Interviewer: This site mixes oily side chains with charged ones across a set of helices. How does an antibody cover the first kind while giving the second suitable partners? The target is a Nif11 domain-containing protein from Lentisphaerota, possibly just one domain of it.

Target sequence: MSAEIARAFCVRMMTDEDFRAALAGVRETAEIDKIMADEKYSFTKDDLNKVVGEVVGHKLEEGELEKLVCGFYEEQMASGNPDACKVVVEWIRNLK

Starting antibody Fv, numbered sequentially along each chain: VH: EVQLQESGAELMKPGASVKISCKATGYTNRFFGIEWIKQRPGHSLEWIGEIYVYFGVIYYNEKVKGKVTFTADASSNTAYMQLSSLTSEDSAVYYCARTFLVIDYWGQGTTLTVSS VL: DIELTQSPATLSVTPGDSVSLSCRASQSIKNRLHWYQQKSHESPRLLIKYASRLESGIPSRFSGSGSGTDFTLSINSVETEDFGVYFCQQKRNNTLTFGGGTKLDIK

Co-folded model of the target and the binder:
């Protein structure tokens, strides 16, 4: 079920620094789409918003998901890579 | 400020079971995990495992032999660790600790003494 | 499992001395090495995360360096409250390991 898959993705984002780095290390959102397909992460933006909204305790506002995701890349952004979450955020914005 | 409050010290007999609690307060999101860590007197820190309370995900140290069971109550932000079939080798201080990418807050520790 | 080897096991110093503590990983962990301090009868406290990033509220006399397999915690001008045990820690493949610790004792 796609909501369970979205939940697994969220857990992996929290717990797997190699996975986070792989997503941030690509140049285009199409490369993230390939990683998601290879990992069998198939879910909608609505699925992701619902899972994250449940965890934070409210319905997500515009831009809030992107901010949370960039929080996982804060170390890289502070250490001189200000674009560390850029491609991941772009991917989220285009997620259907 | 994040705080982790563990249950009080325990004195147990061999063969018994004990359940240690860890209540988290003062945090603003639910993406964290709770680590459980053992420290015997004069020894290093030994990782037991972790639980992500709001996601229901558990990871045990592969060296745990069915000794330990993690549970949680998300509504009270409380994690539990149950130790079974206690022996003197289980005598230690048991810490819970919060992790969000890194372990950043520790409970005060629960001293478990197993003696006959 | 990735092993973390700390050296020396014990280091005896006088307040005001500057010291360096070593942590070596059995394989590369990039910068994913964290340092903790445990004073006598206290819980551990996070000092440094990701090899070199000082945690908020930690005195600037503490610093960390290294990447890959070799890591160093440095204390410039040790103060009396700094005595205790220092642990390094890493997490990879959902498995945490701690080093054996370095005890910083008063000479």
């Amino acid at each position: 079920m796609s909501a369970e898959i979205a939940r697994a993705f969220c857990v992996r984002m929290m717990t797997d620094e190699d996975f986070r780095a792989a997503l941030a290390g690509v140049r285009e959102t199409a490369e993230i789409d390939k990683i998601m397909a290879d990992e069998k992460y198939s879910f909608t933006k609505d699925d992701l918003n619902k899972v994250v909204g449940e965890v934070v305790g409210h319905k997500l506002e515009e831009g809030e998901l992107e901010k949370l995701v960039c929080g996982f890349y804060e170390e890289q952004m502070a250490s001189g890579n200000p674009d560390a979450c850029k491609v991941v955020v772009e991917w989220i914005r285009n997620l259907k | 400020e994040v705080q982790l409050q563990e249950s009080g010290a325990e004195l147990m007999k061999p063969g018994a079971s004990v359940k240690i609690s860890c209540k988290a307060t003062g945090y603003t999101n639910r993406f964290f995990g709770i680590e459980w860590i053992k420290q015997r007197p004069g020894h290093s820190l030994e990782w037991i495992g972790e639980i992500y309370v709001y996601f229901g995900v558990i990871y045990y140290n592969e060296k745990v032999k069915g000794k330990v069971t993690f549970t949680a109550d998300a509504s009270s932000n409380t994690a539990y660790m149950q130790l079974s079939s206690l022996t003197s080798e289980d005598s230690a201080v048991y810490y819970c600790a919060r992790t969000f990418l890194v372990i950043d807050y520790w409970g005060q520790g629960t001293t478990l003494t197993v003696s006959s | 499992d990735i092993e973390l080897t700390q050296s020396p096991a014990t280091l005896s110093v006088t307040p005001g001395d500057s010291v360096s503590l070593s942590c070596r990983a059995s394989q590369s962990i990039k910068n994913r090495l964290h340092w903790y301090q445990q004073k006598s009868h206290e819980s551990p406290r996070l000092l440094i995360k990701y090899a070199s990033r000082l945690e908020s509220g930690i005195p600037s006399r503490f610093s960390g360096s290294g990447s890959g397999t070799d890591f160093t915690l440095s204390i410039n001008s040790v103060e009396t409250e700094d005595f205790g045990v220092y642990f390094c820690q890493q997490k990879r493949n959902n498995t945490l390991t701690f080093g054996g610790g370095t005890k910083l004792d008063i000479k």

Designer: All structures and binding effects here are model predictions, not experimental findings. At the start, heavy F31, Y52, F55 and V57 cover a largely hydrophobic patch around target V11, M14 and V55, while heavy F100 and L101 rest on target F72. Light-chain lysines and arginines pair with target D18 and E75.

Interviewer: Does the light R32E + Y50I candidate outperform the starting design?

Designer: No, it is predicted to underperform badly. Light R32 forms a salt bridge with target D18, whereas glutamate puts negative charge beside both E17 and D18. Isoleucine at light 50 reaches target M77 but gives up tyrosine's hydrogen bond to E17. Repulsion probably contributes, though the two mutations can't be separated.

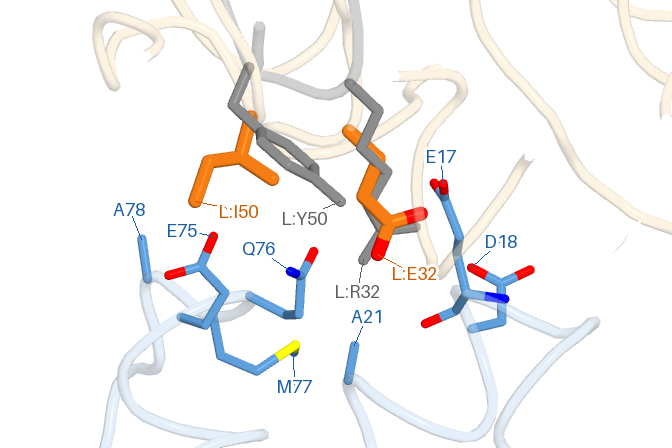
Light R32E + Y50I near target E17, D18, E75 and M77, with old side chains gray, new ones orange and target residues blue. Only one of the repeated predictions is pictured each time, with dashes for its possible hydrogen bonds; only those that persist from model to model count as bonds in the text.

Interviewer: Before I put heavy Y52R + light R32K on the order sheet, does it hurt binding?

Designer: Yes, predicted binding suffers greatly, and no reliable complex emerges. Heavy Y52 lies against target M14 and T15, where a charge may be unwelcome. Lysine keeps light 32 positive but offers target D18 fewer hydrogen-bonding options. Either could be responsible.

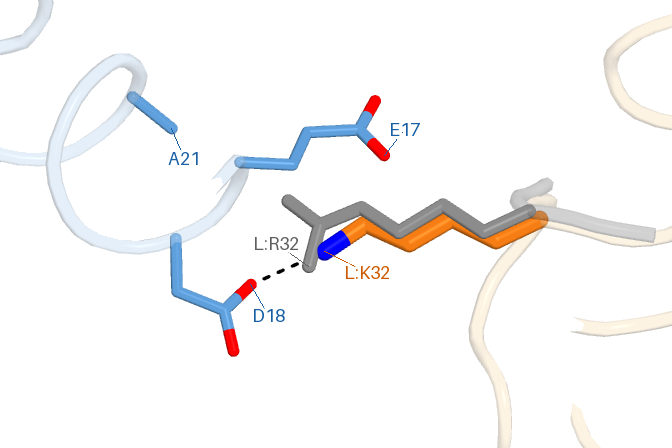
Light R32K beside target E17, D18 and A21.

Interviewer: How's binding affected by heavy R30G + light K91L?

Designer: Positively, in the model, so this becomes the incumbent. Where heavy R30 leans on target V55, glycine makes a backbone-to-backbone hydrogen bond with it. Heavy N29 and Y54 gain packing on target V56 and V55, respectively, although heavy F55 loses its hydrogen bond to target R7. Light 91 goes from grazing target T15 to no lasting contact. My inference is that glycine lets the CDR-H1 loop settle closer.

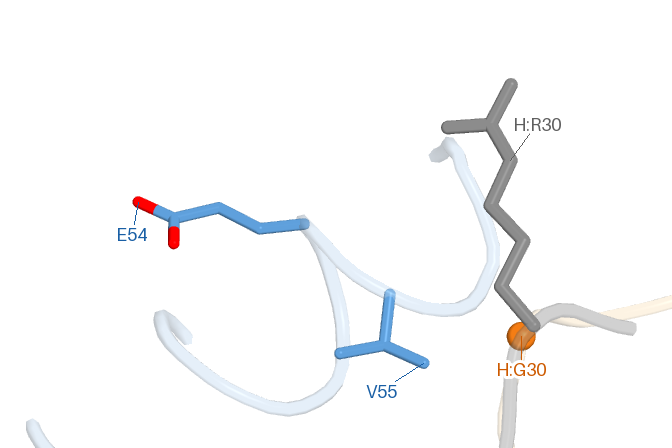
Heavy R30G beside target E54 and V55.

Interviewer: Is heavy Y59W + heavy L101Y + light N94K harmful or helpful?

Designer: Very harmful, the prediction says. Tyrosine at heavy 101 keeps leucine's contact with target F72 and adds R20, while heavy 59 and light 94 only brush the target before and after. Light R92 loses its salt bridge to target D18. The added bulk may fit poorly, but the contacts don't explain so large a drop.

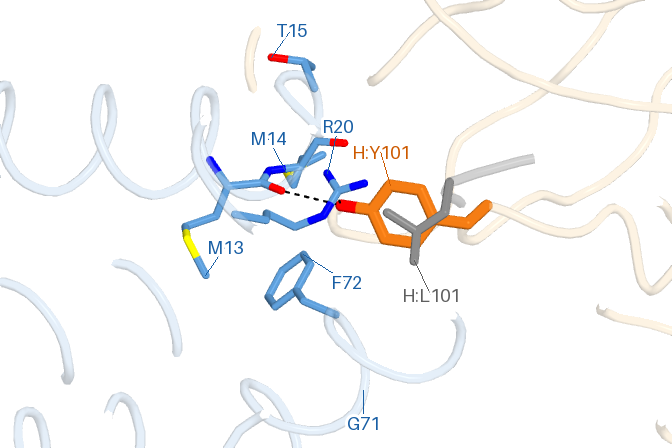
Heavy L101Y among target M14, R20, G71 and F72.

Interviewer: With heavy Y54Q + L101I, is binding tightened or loosened?

Designer: Seemingly neither, as modelled, so the incumbent stays. Glutamine keeps the backbone hydrogen bond to target R7 and the packing on V55, and isoleucine still meets target F72. Light R92's bridge to target D18 disappears here too, which suggests it is dispensable.

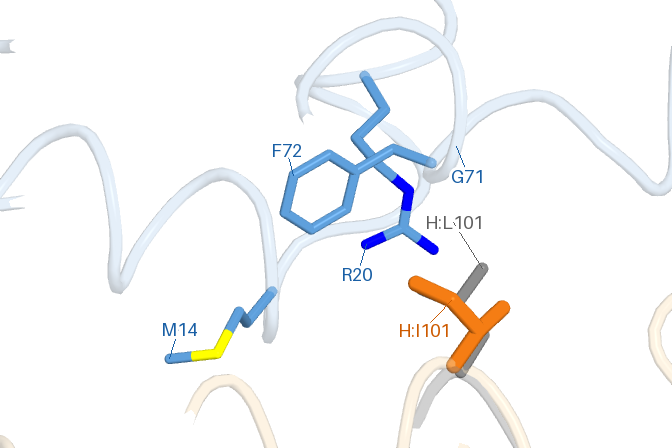
Heavy L101I near target M14, R20 and F72.

Interviewer: Does heavy G30R + heavy V53I + light R32I improve binding?

Designer: No, it makes predicted binding worse. Restoring arginine at heavy 30 removes the backbone bond to target V55, and heavy N29 leaves target V56. Isoleucine at light 32 still touches target E17 but cannot keep the incumbent's salt bridges to E17 and D18. Heavy 53 has no persistent contact either way, so the lost polar interactions are the likelier cause.

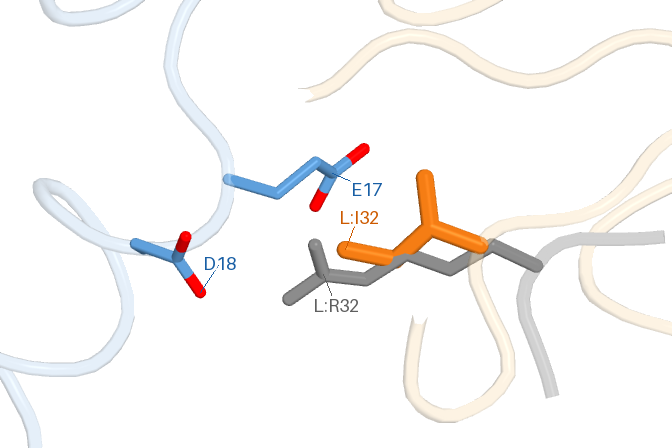
Light R32I beside target E17 and D18.

Interviewer: Does heavy F55Y + Y59D outperform the incumbent?

Designer: No, it falls far behind in the prediction, with no dependable binding mode. Heavy F55, in CDR-H2, nestles among target C10, V11, M14 and V55, where a hydroxyl might be buried without a partner. Aspartate at heavy 59 also brings charge to a position that skims target V11 and T15.

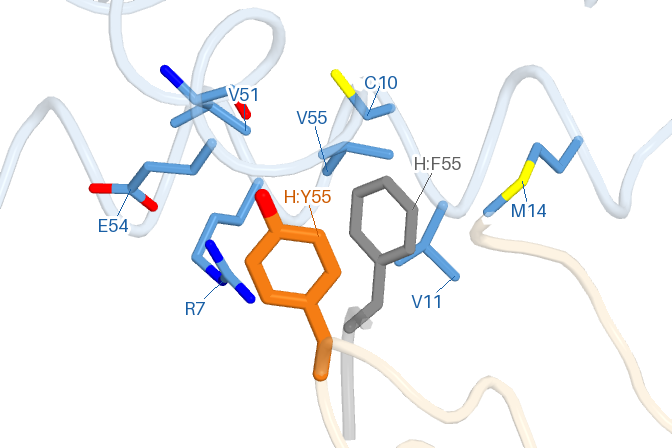
Heavy F55Y, laid onto the earlier design's pose, near target C10, V11, M14 and V55.

Interviewer: If I order heavy F31I + light R53K, does binding suffer?

Designer: Yes, severely according to the model, which can't place the antibody with confidence. Heavy F31 sits among target C10, M14, V52, V55, V56 and F72, and the smaller, branched isoleucine probably can't fill that space. Lysine may also be a poorer partner than light R53 for target E75.

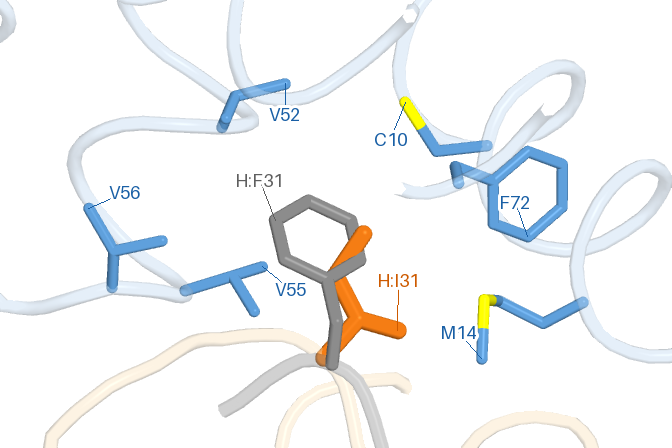
Heavy F31I among target C10, M14, V52, V55, V56 and F72.

Interviewer: How's binding affected by heavy N29Y + G30F + L101I?

Designer: Very negatively, as computed, and the pose becomes uncertain. Two large rings replace the small residues lying against target V55 and V56, plausibly crowding the backbone hydrogen bond. L101I, next to target F72, is tolerated in an earlier candidate, so suspicion falls on CDR-H1.

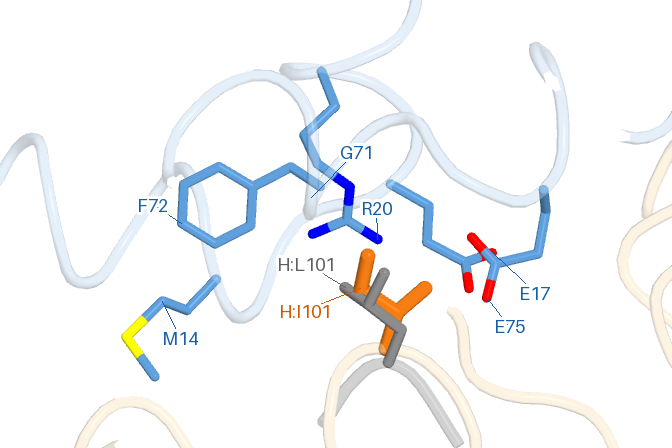
Heavy L101I near target R20, G71 and F72.

Interviewer: Is heavy Y52F + F55Y helpful or harmful?

Designer: Apparently very harmful, with no convincing complex predicted. One hydroxyl leaves the ring on target M14 and T15, and another appears in the oily patch around target C10 and V11. Both candidates carrying F55Y fare badly, which points toward that hydroxyl, though it never appears alone.

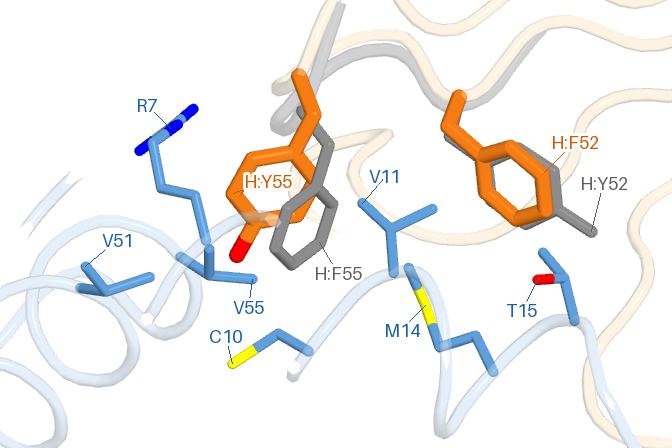
Heavy F55Y + Y52F, laid onto the earlier design's pose, near target C10, V11, M14, T15 and V55.

Interviewer: With heavy F31P + light R32G + light R53D, is binding tightened or loosened?

Designer: Greatly loosened, by the look of the prediction, which settles on no clear pose. Proline removes the ring packed among target M14, V52 and F72. Glycine gives up the bridges to target E17 and D18, and aspartate would face target E75 with a like charge. Any of these could be costly.

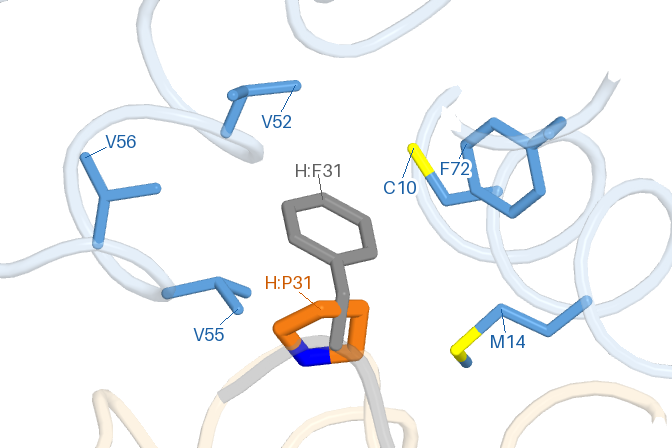
Heavy F31P, laid onto the earlier design's pose, among target M14, V52, V55, V56 and F72.

Interviewer: Does heavy N29Y + G30R improve binding?

Designer: No, computed binding is much worse, without a trustworthy pose. These positions normally hug target V56 and V55. The starting design docks with arginine at heavy 30, so tyrosine at 29, or the combined bulk, is the likelier obstacle.

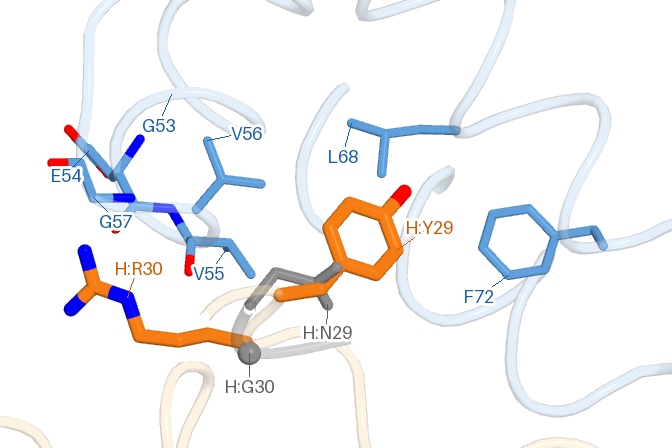
Heavy N29Y + G30R, laid onto the earlier design's pose, near target E54, V55 and V56.

Interviewer: Does heavy I34V + heavy Y59H + light L91K outperform the incumbent?

Designer: Yes, it is predicted to, and it takes over. None of the new side chains holds a contact with the target. Heavy 59 stops brushing target V11 and T15, and light R92 loses its bridge to target D18, so the contacts don't account for the gain. Light 91 is lysine again, which hints that glycine at heavy 30 lies behind the earlier improvement.

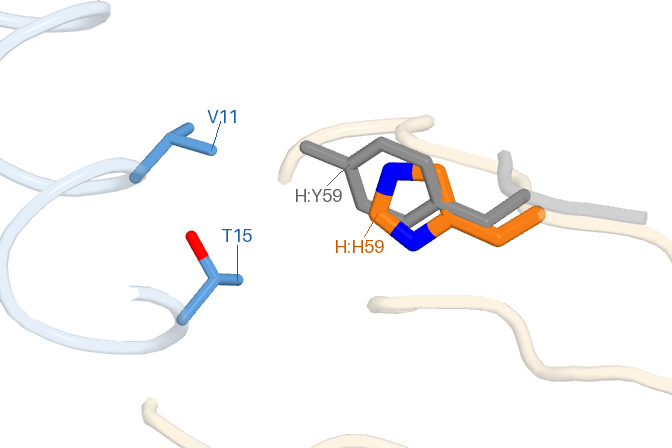
Heavy Y59H near target V11 and T15.

Interviewer: Before heavy G30K + F100N goes on the order sheet, does it hurt binding?

Designer: Yes, predicted binding drops sharply. Lysine packs on target V55 without glycine's backbone bond, and heavy N29 loses target V56. In CDR-H3, asparagine trades the ring's packing on target G71 and F72 for a hydrogen bond to R20, while heavy L101 shifts from target F72 to T15 and E17. The new contacts seem a poor exchange for covering F72.

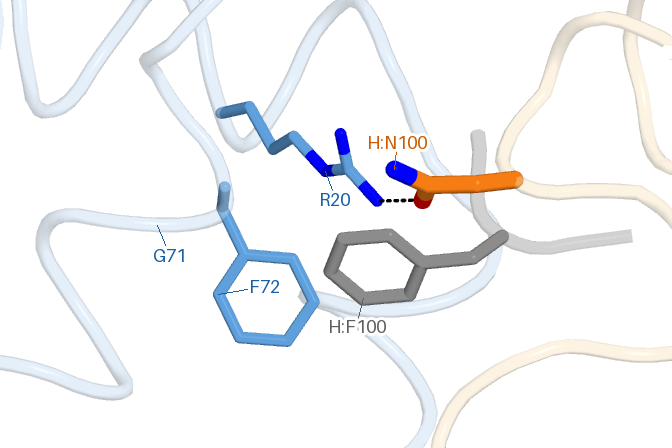
Heavy F100N near target R20, G71 and F72.

Interviewer: How's binding affected by heavy G33A + light L96V?

Designer: Positively, the model says, and both mutations are kept. Neither position makes steady contact with the target, before or after. Elsewhere, light N93 gains a backbone hydrogen bond to target E17, and light K30 loses its salt bridge to target D18. A subtle change in loop packing is possible, but the contacts leave the cause open.

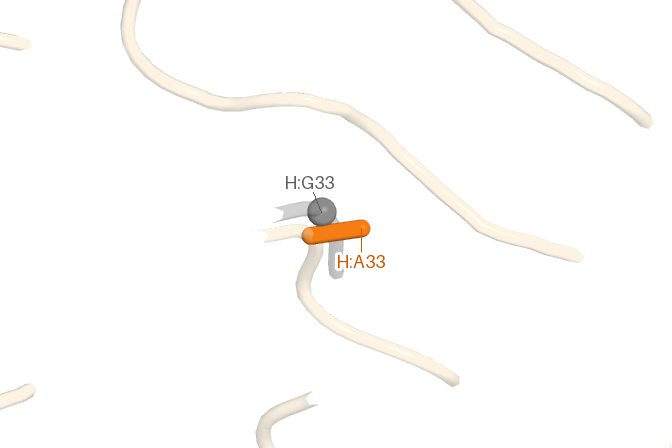
Heavy G33A, with no target residue close enough to be drawn.

Interviewer: Which design is best overall?

Designer: That last candidate, which is predicted to bind far better than the start, with a confidently modelled interface. It carries heavy R30G + G33A + I34V + Y59H and light L96V.

Final sequence: VH: EVQLQESGAELMKPGASVKISCKATGYTNGFFAVEWIKQRPGHSLEWIGEIYVYFGVIHYNEKVKGKVTFTADASSNTAYMQLSSLTSEDSAVYYCARTFLVIDYWGQGTTLTVSS VL: DIELTQSPATLSVTPGDSVSLSCRASQSIKNRLHWYQQKSHESPRLLIKYASRLESGIPSRFSGSGSGTDFTLSINSVETEDFGVYFCQQKRNNTVTFGGGTKLDIK

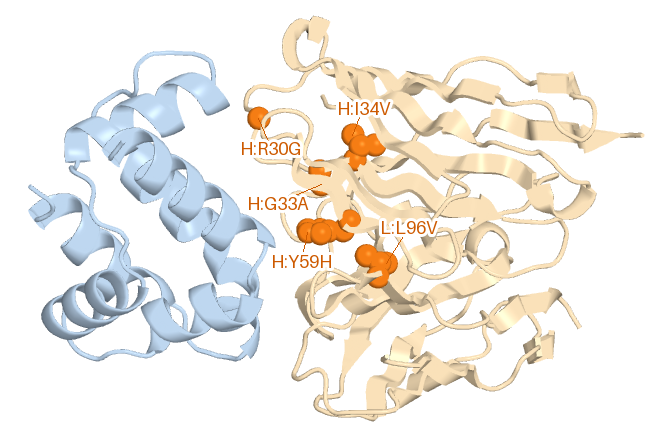
The final complex, with the target pale blue, the binder pale orange and side chains that differ from the start as orange spheres.

Interviewer: So what does this target want from a binder?

Designer: The predictions favor a hydrophobic heavy-chain surface beside a positively charged light-chain one, with the caution that every mutation comes in company. They favor phenylalanine at heavy 31 and 55 and tyrosine at 52, all gathered around target M14. Target F72 is best covered by phenylalanine at heavy 100 and leucine or isoleucine at 101. Asparagine at heavy 29 and glycine at 30 allow a close approach to target V55 and V56.

On the light chain, the final model pairs R32 with target D18 and E75, and K49 and R53 with target E74, while Y50 packs alongside. The bridges from light K30 and R92 appear expendable, and modest changes away from direct contact can accompany gains.

The predictions argue against bulk at heavy 29 and 30, extra polarity at heavy 55, losing the rings at heavy 31 or 100, and negative charge facing the target's acidic residues.